# Substitutions in a minibinder for a grass rhodanese domain protein

The target is a rhodanese domain-containing protein from Poaceae.

Target sequence: MGSLRGGGGGGGGGGGGEYSKQEETERMVMRSVDAEEACALLSSGRHQYLDVRMWEDFDKGHVAGARNVPYYLSVTPRAKEKNPHFVQQVAALYDTHEPIIVGCRSGVRSKLATADLVAAGFKNVRNLEGGYLSLLRAANQQ

Starting binder sequence: QVPVNLELRPVEEPRGDFPVALEVTMPSGLSLAELREVRRRIRRFLRERGVPESKVPYEFEYR

The two are predicted to dock like this:
Amino acid sequence: MGSLRGGGGGGGGGGGGEYSKQEETERMVMRSVDAEEACALLSSGRHQYLDVRMWEDFDKGHVAGARNVPYYLSVTPRAKEKNPHFVQQVAALYDTHEPIIVGCRSGVRSKLATADLVAAGFKNVRNLEGGYLSLLRAANQQ
Amino acid sequence: QVPVNLELRPVEEPRGDFPVALEVTMPSGLSLAELREVRRRIRRFLRERGVPESKVPYEFEYR
């Protein structure tokens, strides 16, 4: 196991009750944001951005101040290798109450990552619908 | 006490112009309470050295 880099900058930091399984799932789905809403939350300085893409994609371009913890370590046509340390690495970056927007390329992987974080006790996580691509589209229209 | 080692090391090709990374060596399988302690030690370590938390990339190693 080699070094795994966690984000290219980003704040530390300083940065509910128990419900039925169905209610937990509904809460996770209801806790998504689109690109416009994500931009507003990030601009306010209250929300952190957690990028769950592989390091190579993160290195090519990412949200300013974002941190990177890959959800998958490798992806082939036949299999995806989940990061077995995903929750532990995220918990080393953020307190469980910190407001976090979770993003990947298109929003699918980050939905799974958000669900894992909620199951582990993170209280204020939101999935970015449309992922990093949606933020790029929004930036190009402005 | 959680066995964590923290080390700043130079990055040969810095991303976002930050010249060092924080290497975090820790056991796998830590609880959320233990990870809270790891975060506290990281923040103290960086503060004592004048390194901005918001800019330093983290690199994780496990033993």
């Amino acid at each position: 196991m080699g070094s795994l880099r966690g984000g290219g900058g980003g704040g530390g930091g300083g940065g509910g009750g128990e419900y039925s399984k169905q209610e937990e799932t509904e809460r996770m789905v209801m806790r998504s944001v689109d690109a416009e809403e994500a931009c507003a939350l990030l601009s306010s300085g209250r929300h952190q951005y957690l990028d769950v893409r592989m390091w190579e994609d993160f290195d090519k371009g990412h949200v300013a101040g974002a941190r990177n913890v890959p959800y998958y370590l490798s992806v082939t046509p036949r299999a995806k290798e989940k990061n077995p340390h995903f929750v532990q690495q995220v918990a080393a970056l953020y307190d469980t109450h910190e407001p976090i927007i979770v993003g990947c390329r298109s929003g699918v992987r980050s939905k799974l990552a958000t669900a894992d974080l909620v199951a582990a006790g993170f209280k204020n996580v939101r999935n970015l619908e449309g992922g990093y691509l949606s933020l790029l589209r929004a930036a190009n229209q402005q | 006490q959680v066995p964590v080692n923290l080390e700043l090391r130079p990055v040969e090709e810095p991303r976002g112009d930050f010249p060092v990374a924080l290497e975090v060596t820790m056991p796998s399988g830590l609880s959320l309470a233990e990870l809270r302690e790891v975060r506290r030690r990281i923040r103290r370590f960086l503060r004592e050295r004048g390194v901005p938390e918001s800019k330093v990339p983290y690199e994780f190693e496990y033993r």

Every structure and binding change here is a computer prediction, not a lab measurement.

## P to E at position 10

What happens when a proline in the binder's first strand becomes glutamate?

Prediction: The variant comes out about level with the starting design, so P10 stays. The binder shifts on the target, but neither residue makes a lasting contact.

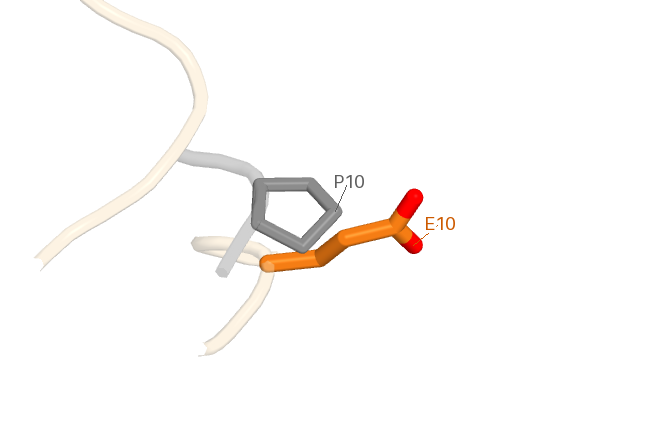
P to E at position 10, with the old side chain gray and the new one orange; target residues, blue elsewhere, are too distant to appear. The close-ups each come from a single predicted structure, whose polar contacts are dashed; the description keeps to bonds found in a majority of the models.

## E to T at position 53

How does a small, neutral threonine compare with glutamate in this binder loop?

Prediction: It comes out ahead and becomes the best design so far. Either residue hydrogen bonds to the target's R67 through its backbone, but the binder now repositions, and its S54 and V56 add backbone hydrogen bonds to R67. The benefit may lie in how the whole loop sits.

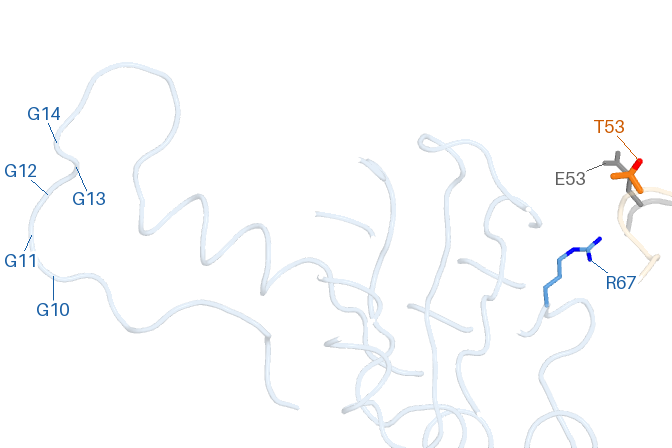
E to T at position 53, with the target's R67 and G10 through G14.

## R to E at position 39

What does reversing a charge in the binder's helix do?

Prediction: The variant falls far behind, and R39 stays. The arginine forms a salt bridge with the target's D95, hydrogen bonds to the backbone of A91 and Y94, and rests against A92. With glutamate, the binder cannot be placed reliably, plausibly because a negative charge now faces the negative D95.

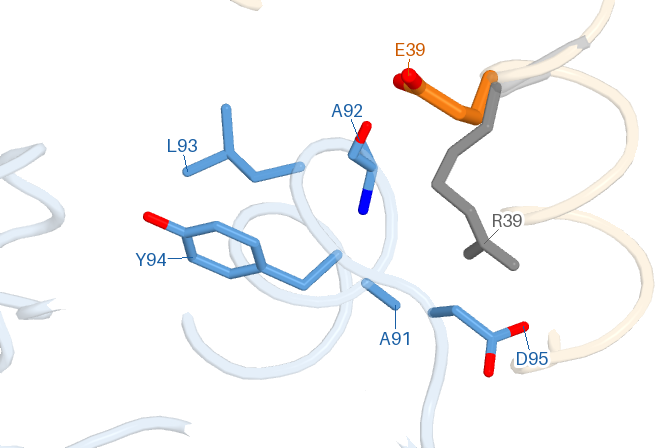
R to E at position 39, overlaid on the earlier pose, with the target's A91 through D95.

## F to M at position 60

Can methionine stand in for phenylalanine on the binder's third strand?

Prediction: Methionine comes out behind, so F60 is kept. The ring lies against the target's Q89 and A92, and without it the binding arrangement is uncertain. A flexible chain may cover this helix surface less well than a flat, rigid ring.

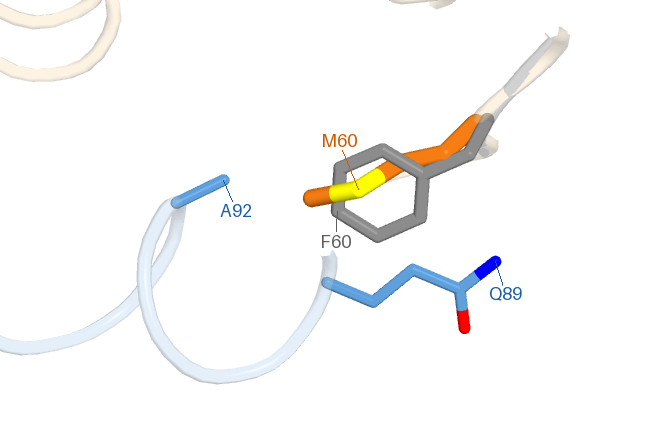
F to M at position 60, with the target's Q89 and A92.

## R to Q at position 36

What if an arginine in the binder's helix becomes a shorter, uncharged glutamine?

Prediction: This variant comes out ahead, and Q36 is carried forward. R36 has no stable partner, whereas Q36 hydrogen bonds to the target's backbone at A91, Y94 and T96 and nestles against D95 and T96. An amide both donates and accepts hydrogen bonds, which suits exposed backbone where a helix gives way to a loop. That apparently outweighs the contacts with the target's Q88 that the binder's M26, G29 and L30 lose.

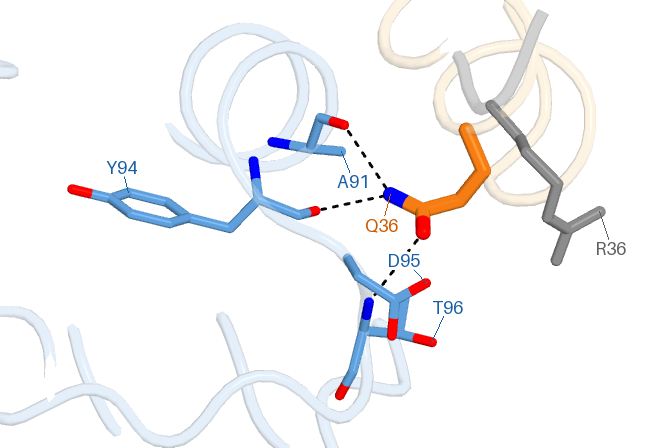
R to Q at position 36, with the target's A91, Y94, D95 and T96.

## R to E at position 39, alongside Q36

How does glutamate at 39 fare with glutamine one helical turn away?

Prediction: It again lands far behind, and R39 remains. Here the arginine lacks its earlier backbone hydrogen bonds but still lies along the target's A92 through D95 and pairs with D95's charge. The glutamate variant has no dependable placement, again consistent with repulsion.

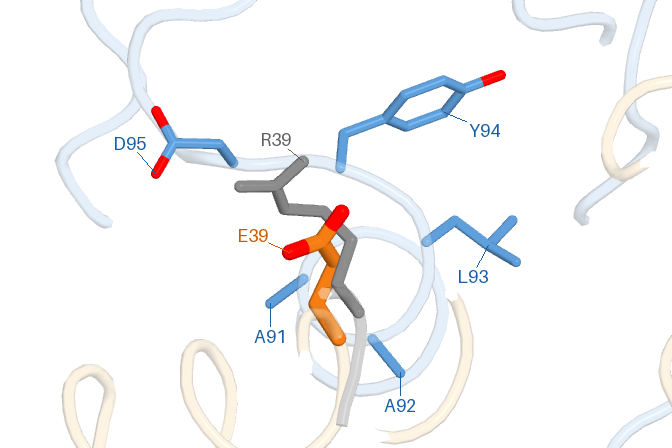
R to E at position 39, beside the target's A91 through D95.

## F to L at position 60

Does a branched hydrophobic side chain suit the binder's position 60?

Prediction: Leucine comes out far behind, leaving F60 in place. Phenylalanine covers the target's Q89 and A92, while the leucine variant yields no trustworthy complex. Together with methionine, this suggests that hydrophobicity alone is insufficient and that the ring's size or shape matters.

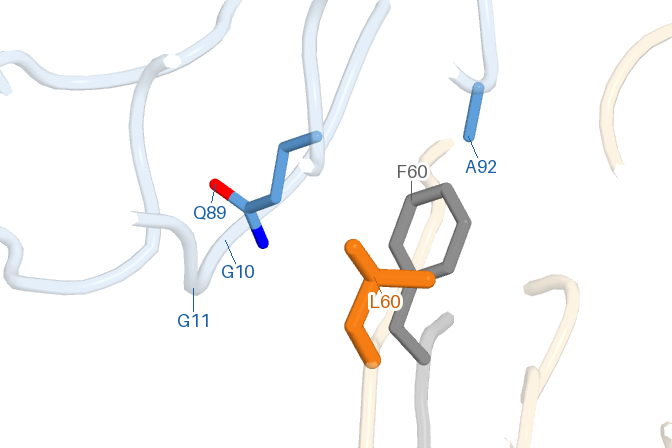
F to L at position 60, with the target's G10, G11, Q89 and A92.

## Q to L at position 36

What happens when the binder's Q36 becomes a nonpolar residue of similar size?

Prediction: The variant finishes far behind, so Q36 stays. Leucine's side chain cannot make glutamine's hydrogen bonds to the target's backbone at A91, Y94 and T96, and the binder's position becomes uncertain. The amide, more than the bulk, seems to be what counts.

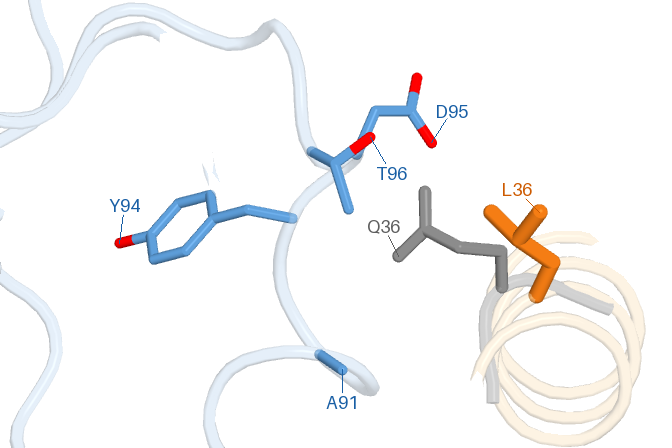
Q to L at position 36, with the target's A91, Y94, D95 and T96.

## R to H at position 39

Can histidine take the place of the binder's R39?

Prediction: The two come out about even, and R39 is retained. Histidine gives up the salt bridge with the target's D95, but hydrogen bonds to the backbone of A92, L93 and D95 and sits against A92 through Y94. The salt bridge therefore looks replaceable when other polar contacts fill in.

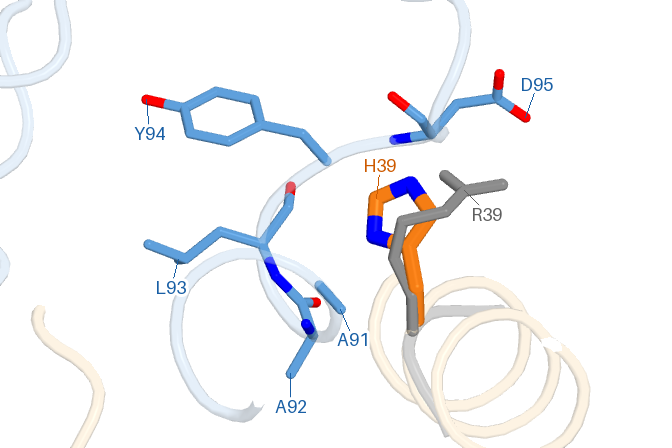
R to H at position 39, with the target's A91 through D95.

## L to P at position 35

What does proline do in place of a leucine in the binder's helix?

Prediction: It puts the variant far behind, and L35 is kept. Leucine presses against the target's Q88 and A91, while the proline variant has no convincing fit. Proline lacks the backbone NH that helices use for hydrogen bonding, so it may both remove packing and distort the segment carrying Q36 and R39.

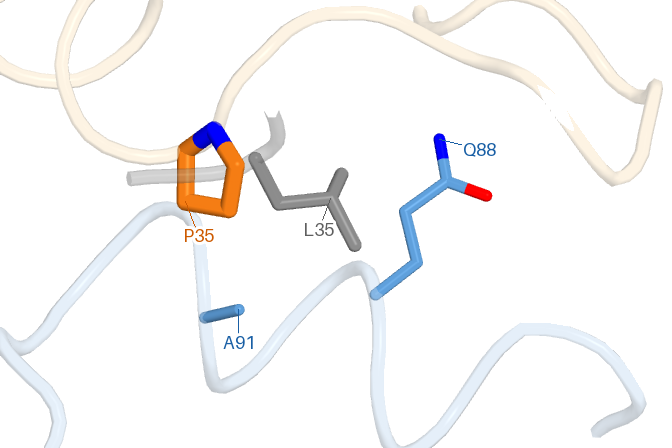
L to P at position 35, with the target's Q88 and A91.

## I to Y at position 42

How does a large aromatic residue fare farther along the binder's helix?

Prediction: Tyrosine comes out far behind, so I42 stays. Isoleucine only grazes the target's A92, and the tyrosine variant cannot be positioned with confidence. So light a contact does not explain the result, though the ring may crowd the interface or the binder's own core.

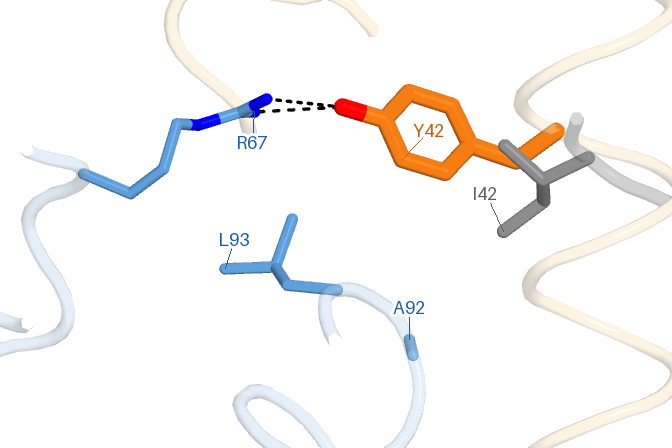
I to Y at position 42, with the target's R67, A92 and L93.

## P to Y at position 57

What if tyrosine replaces the proline in the binder's third strand?

Prediction: The variant comes out far ahead and is now the best design so far. P57 merely brushes the target's R67, whereas Y57 lies against W55. The binder shifts, bringing its F18 onto the target's W55 and F58, and its G16 backbone into a hydrogen bond with D59. Its T53 and V56 lose their backbone hydrogen bonds to R67.

Aromatic rings bury broad surfaces against one another, so the new cluster around W55 is a likely source of the predicted gain.

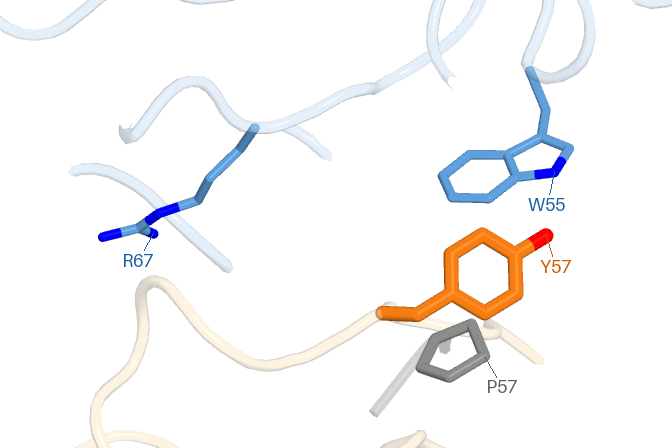
P to Y at position 57, with the target's W55 and R67.

## I to M at position 42

Is unbranched methionine a match for the binder's I42?

Prediction: It comes out behind, and I42 remains. Both residues only skim the target's A92 and L93, but contacts disappear elsewhere: the binder's F18 leaves W55 and H62, and its R39 loses the salt bridge to D95. With tyrosine also behind, isoleucine may help hold other binder residues in position.

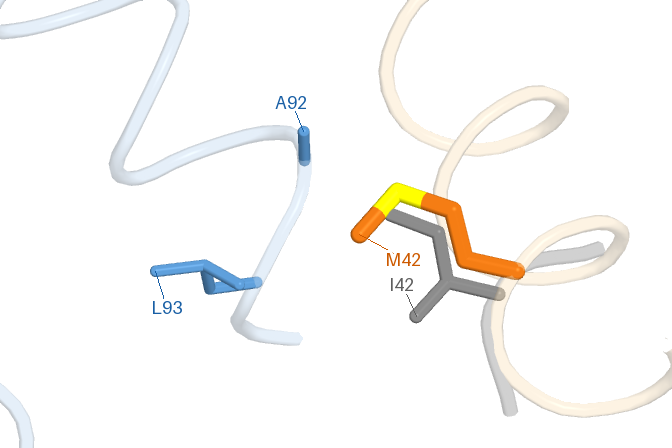
I to M at position 42, with the target's A92 and L93.

## R to V at position 40 and Y to N at position 58

What comes of pairing valine in the binder's helix with asparagine in its third strand?

Prediction: The pair roughly ties with the best design so far, and neither is adopted. Position 40 makes no persistent target contact either way, and N58 touches the target's L93 as Y58 does. The binder's V38 gains contact with A92, while its G16 loses the hydrogen bond to D59. The substitutions could each be neutral or could offset one another.

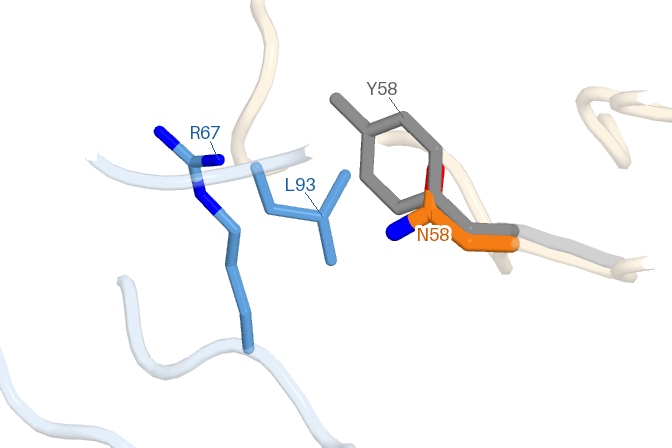
Y to N at position 58, with the target's R67 and L93.

## R to Y at position 44

Does exchanging another helix arginine for tyrosine matter to the binder?

Prediction: The variant comes out about level, so R44 stays. Neither side chain engages the target consistently, which probably explains why such different chemistry has so little effect.

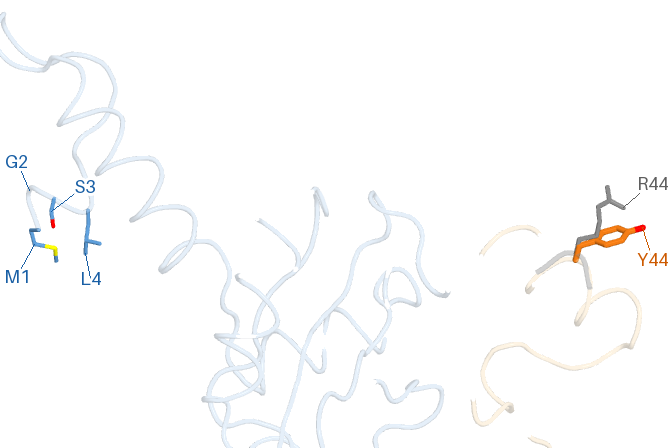
R to Y at position 44, with the target's M1 through L4.

## Q to R at position 36

How does the binder's original arginine compare now that Y57 is present?

Prediction: Arginine comes out behind, and Q36 is kept. Glutamine's hydrogen bonds to the target's A91, Y94 and T96 vanish, and R36 finds no regular partner. As the binder shifts, its R39 bonds to the backbone of A91 and Y94 again, and its G29 to Q88, but this apparently does not compensate.

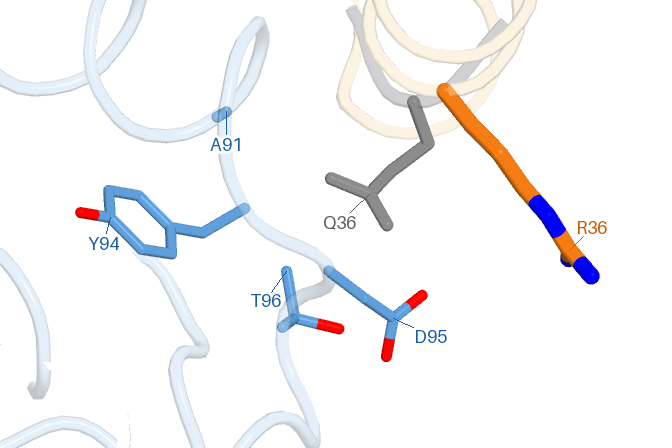
Q to R at position 36, with the target's A91, Y94, D95 and T96.

## P to R at position 14 and T to E at position 53

What happens when two binder loops take on charges, arginine at 14 and the original glutamate at 53?

Prediction: Together they come out ahead, and both enter the best design so far. T53 hardly reaches the target's R67, whereas E53 forms a salt bridge with it. Position 14 has no lasting target contact before or after. The binder moves, its S54 meets the target's G65, and its R15 and G16 lose their contacts with W55 and D59, respectively.

The salt bridge is a tempting explanation, but neither substitution is tested alone here, and threonine comes out ahead of glutamate in the starting design.

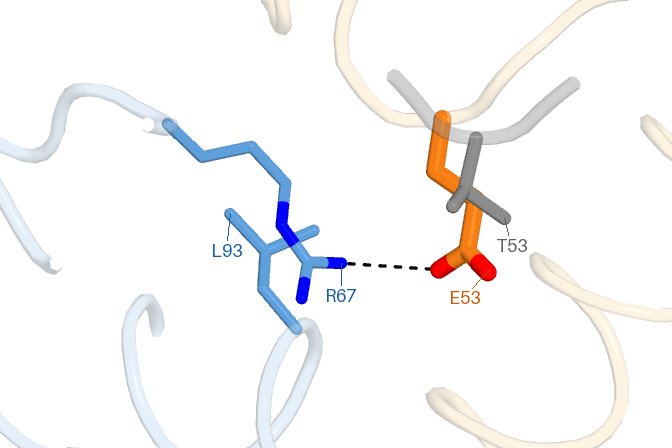
T to E at position 53, with the target's R67 and L93.

## E to Q at position 53

What if the binder's E53 keeps its shape but loses its charge?

Prediction: Glutamine finishes about even, and E53 stays. A hydrogen bond to the target's R67 replaces the salt bridge, suggesting that a negative charge is not essential here.

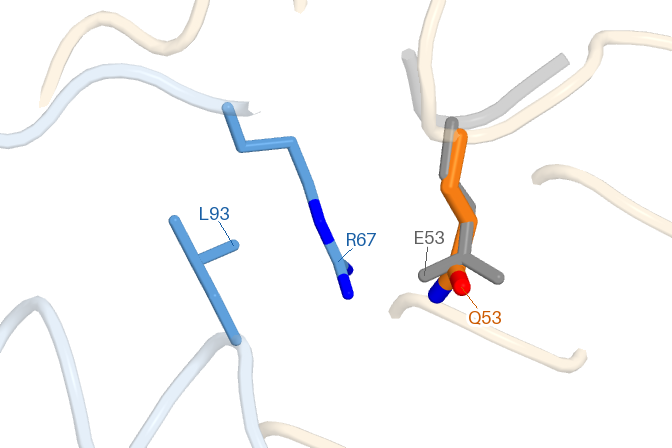
E to Q at position 53, with the target's R67 and L93.

## The resulting design

The best design overall carries P to R at position 14, R to Q at position 36 and P to Y at position 57, with position 53 back at glutamate. It comes out far ahead of the start in the prediction, and its interface is modelled with confidence.

Final binder sequence: QVPVNLELRPVEERRGDFPVALEVTMPSGLSLAELQEVRRRIRRFLRERGVPESKVYYEFEYR

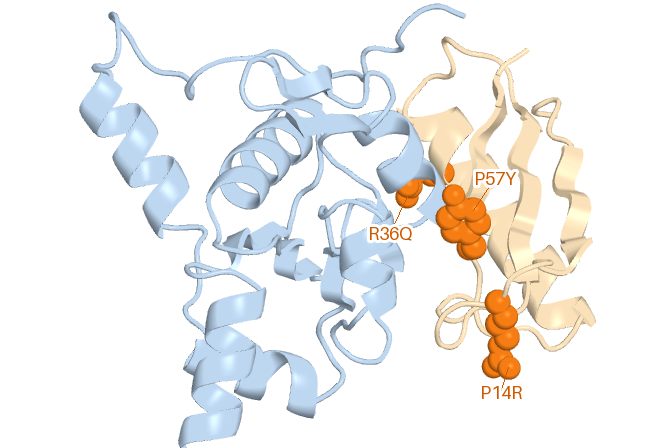
The final complex, with the target pale blue, the binder pale orange and side chains that differ from the start as orange spheres.

## What this target wants from a binder

Along the target's A91 through T96, the predictions favor polar side chains presented by a helix. Glutamine at binder position 36 bonds to exposed backbone. Arginine at 39 pairs with the target's D95 and E98 in the final design, though histidine does about as well where tested. Beside them, the binder's L35 covers the target's Q88 and A91.

The predictions also favor aromatic rings: phenylalanine at binder position 60 against the target's Q89, A92 and L93, and tyrosine at 57 against W55, joined by the binder's F18. Facing the target's R67, glutamate and glutamine serve similarly at 53, where the preference may depend on the surrounding design.

The substitutions to avoid, by these predictions, are glutamate at 39, leucine or arginine at 36, proline at 35, and methionine or leucine at 60. They also favor isoleucine over tyrosine or methionine at 42, even though it scarcely meets the target.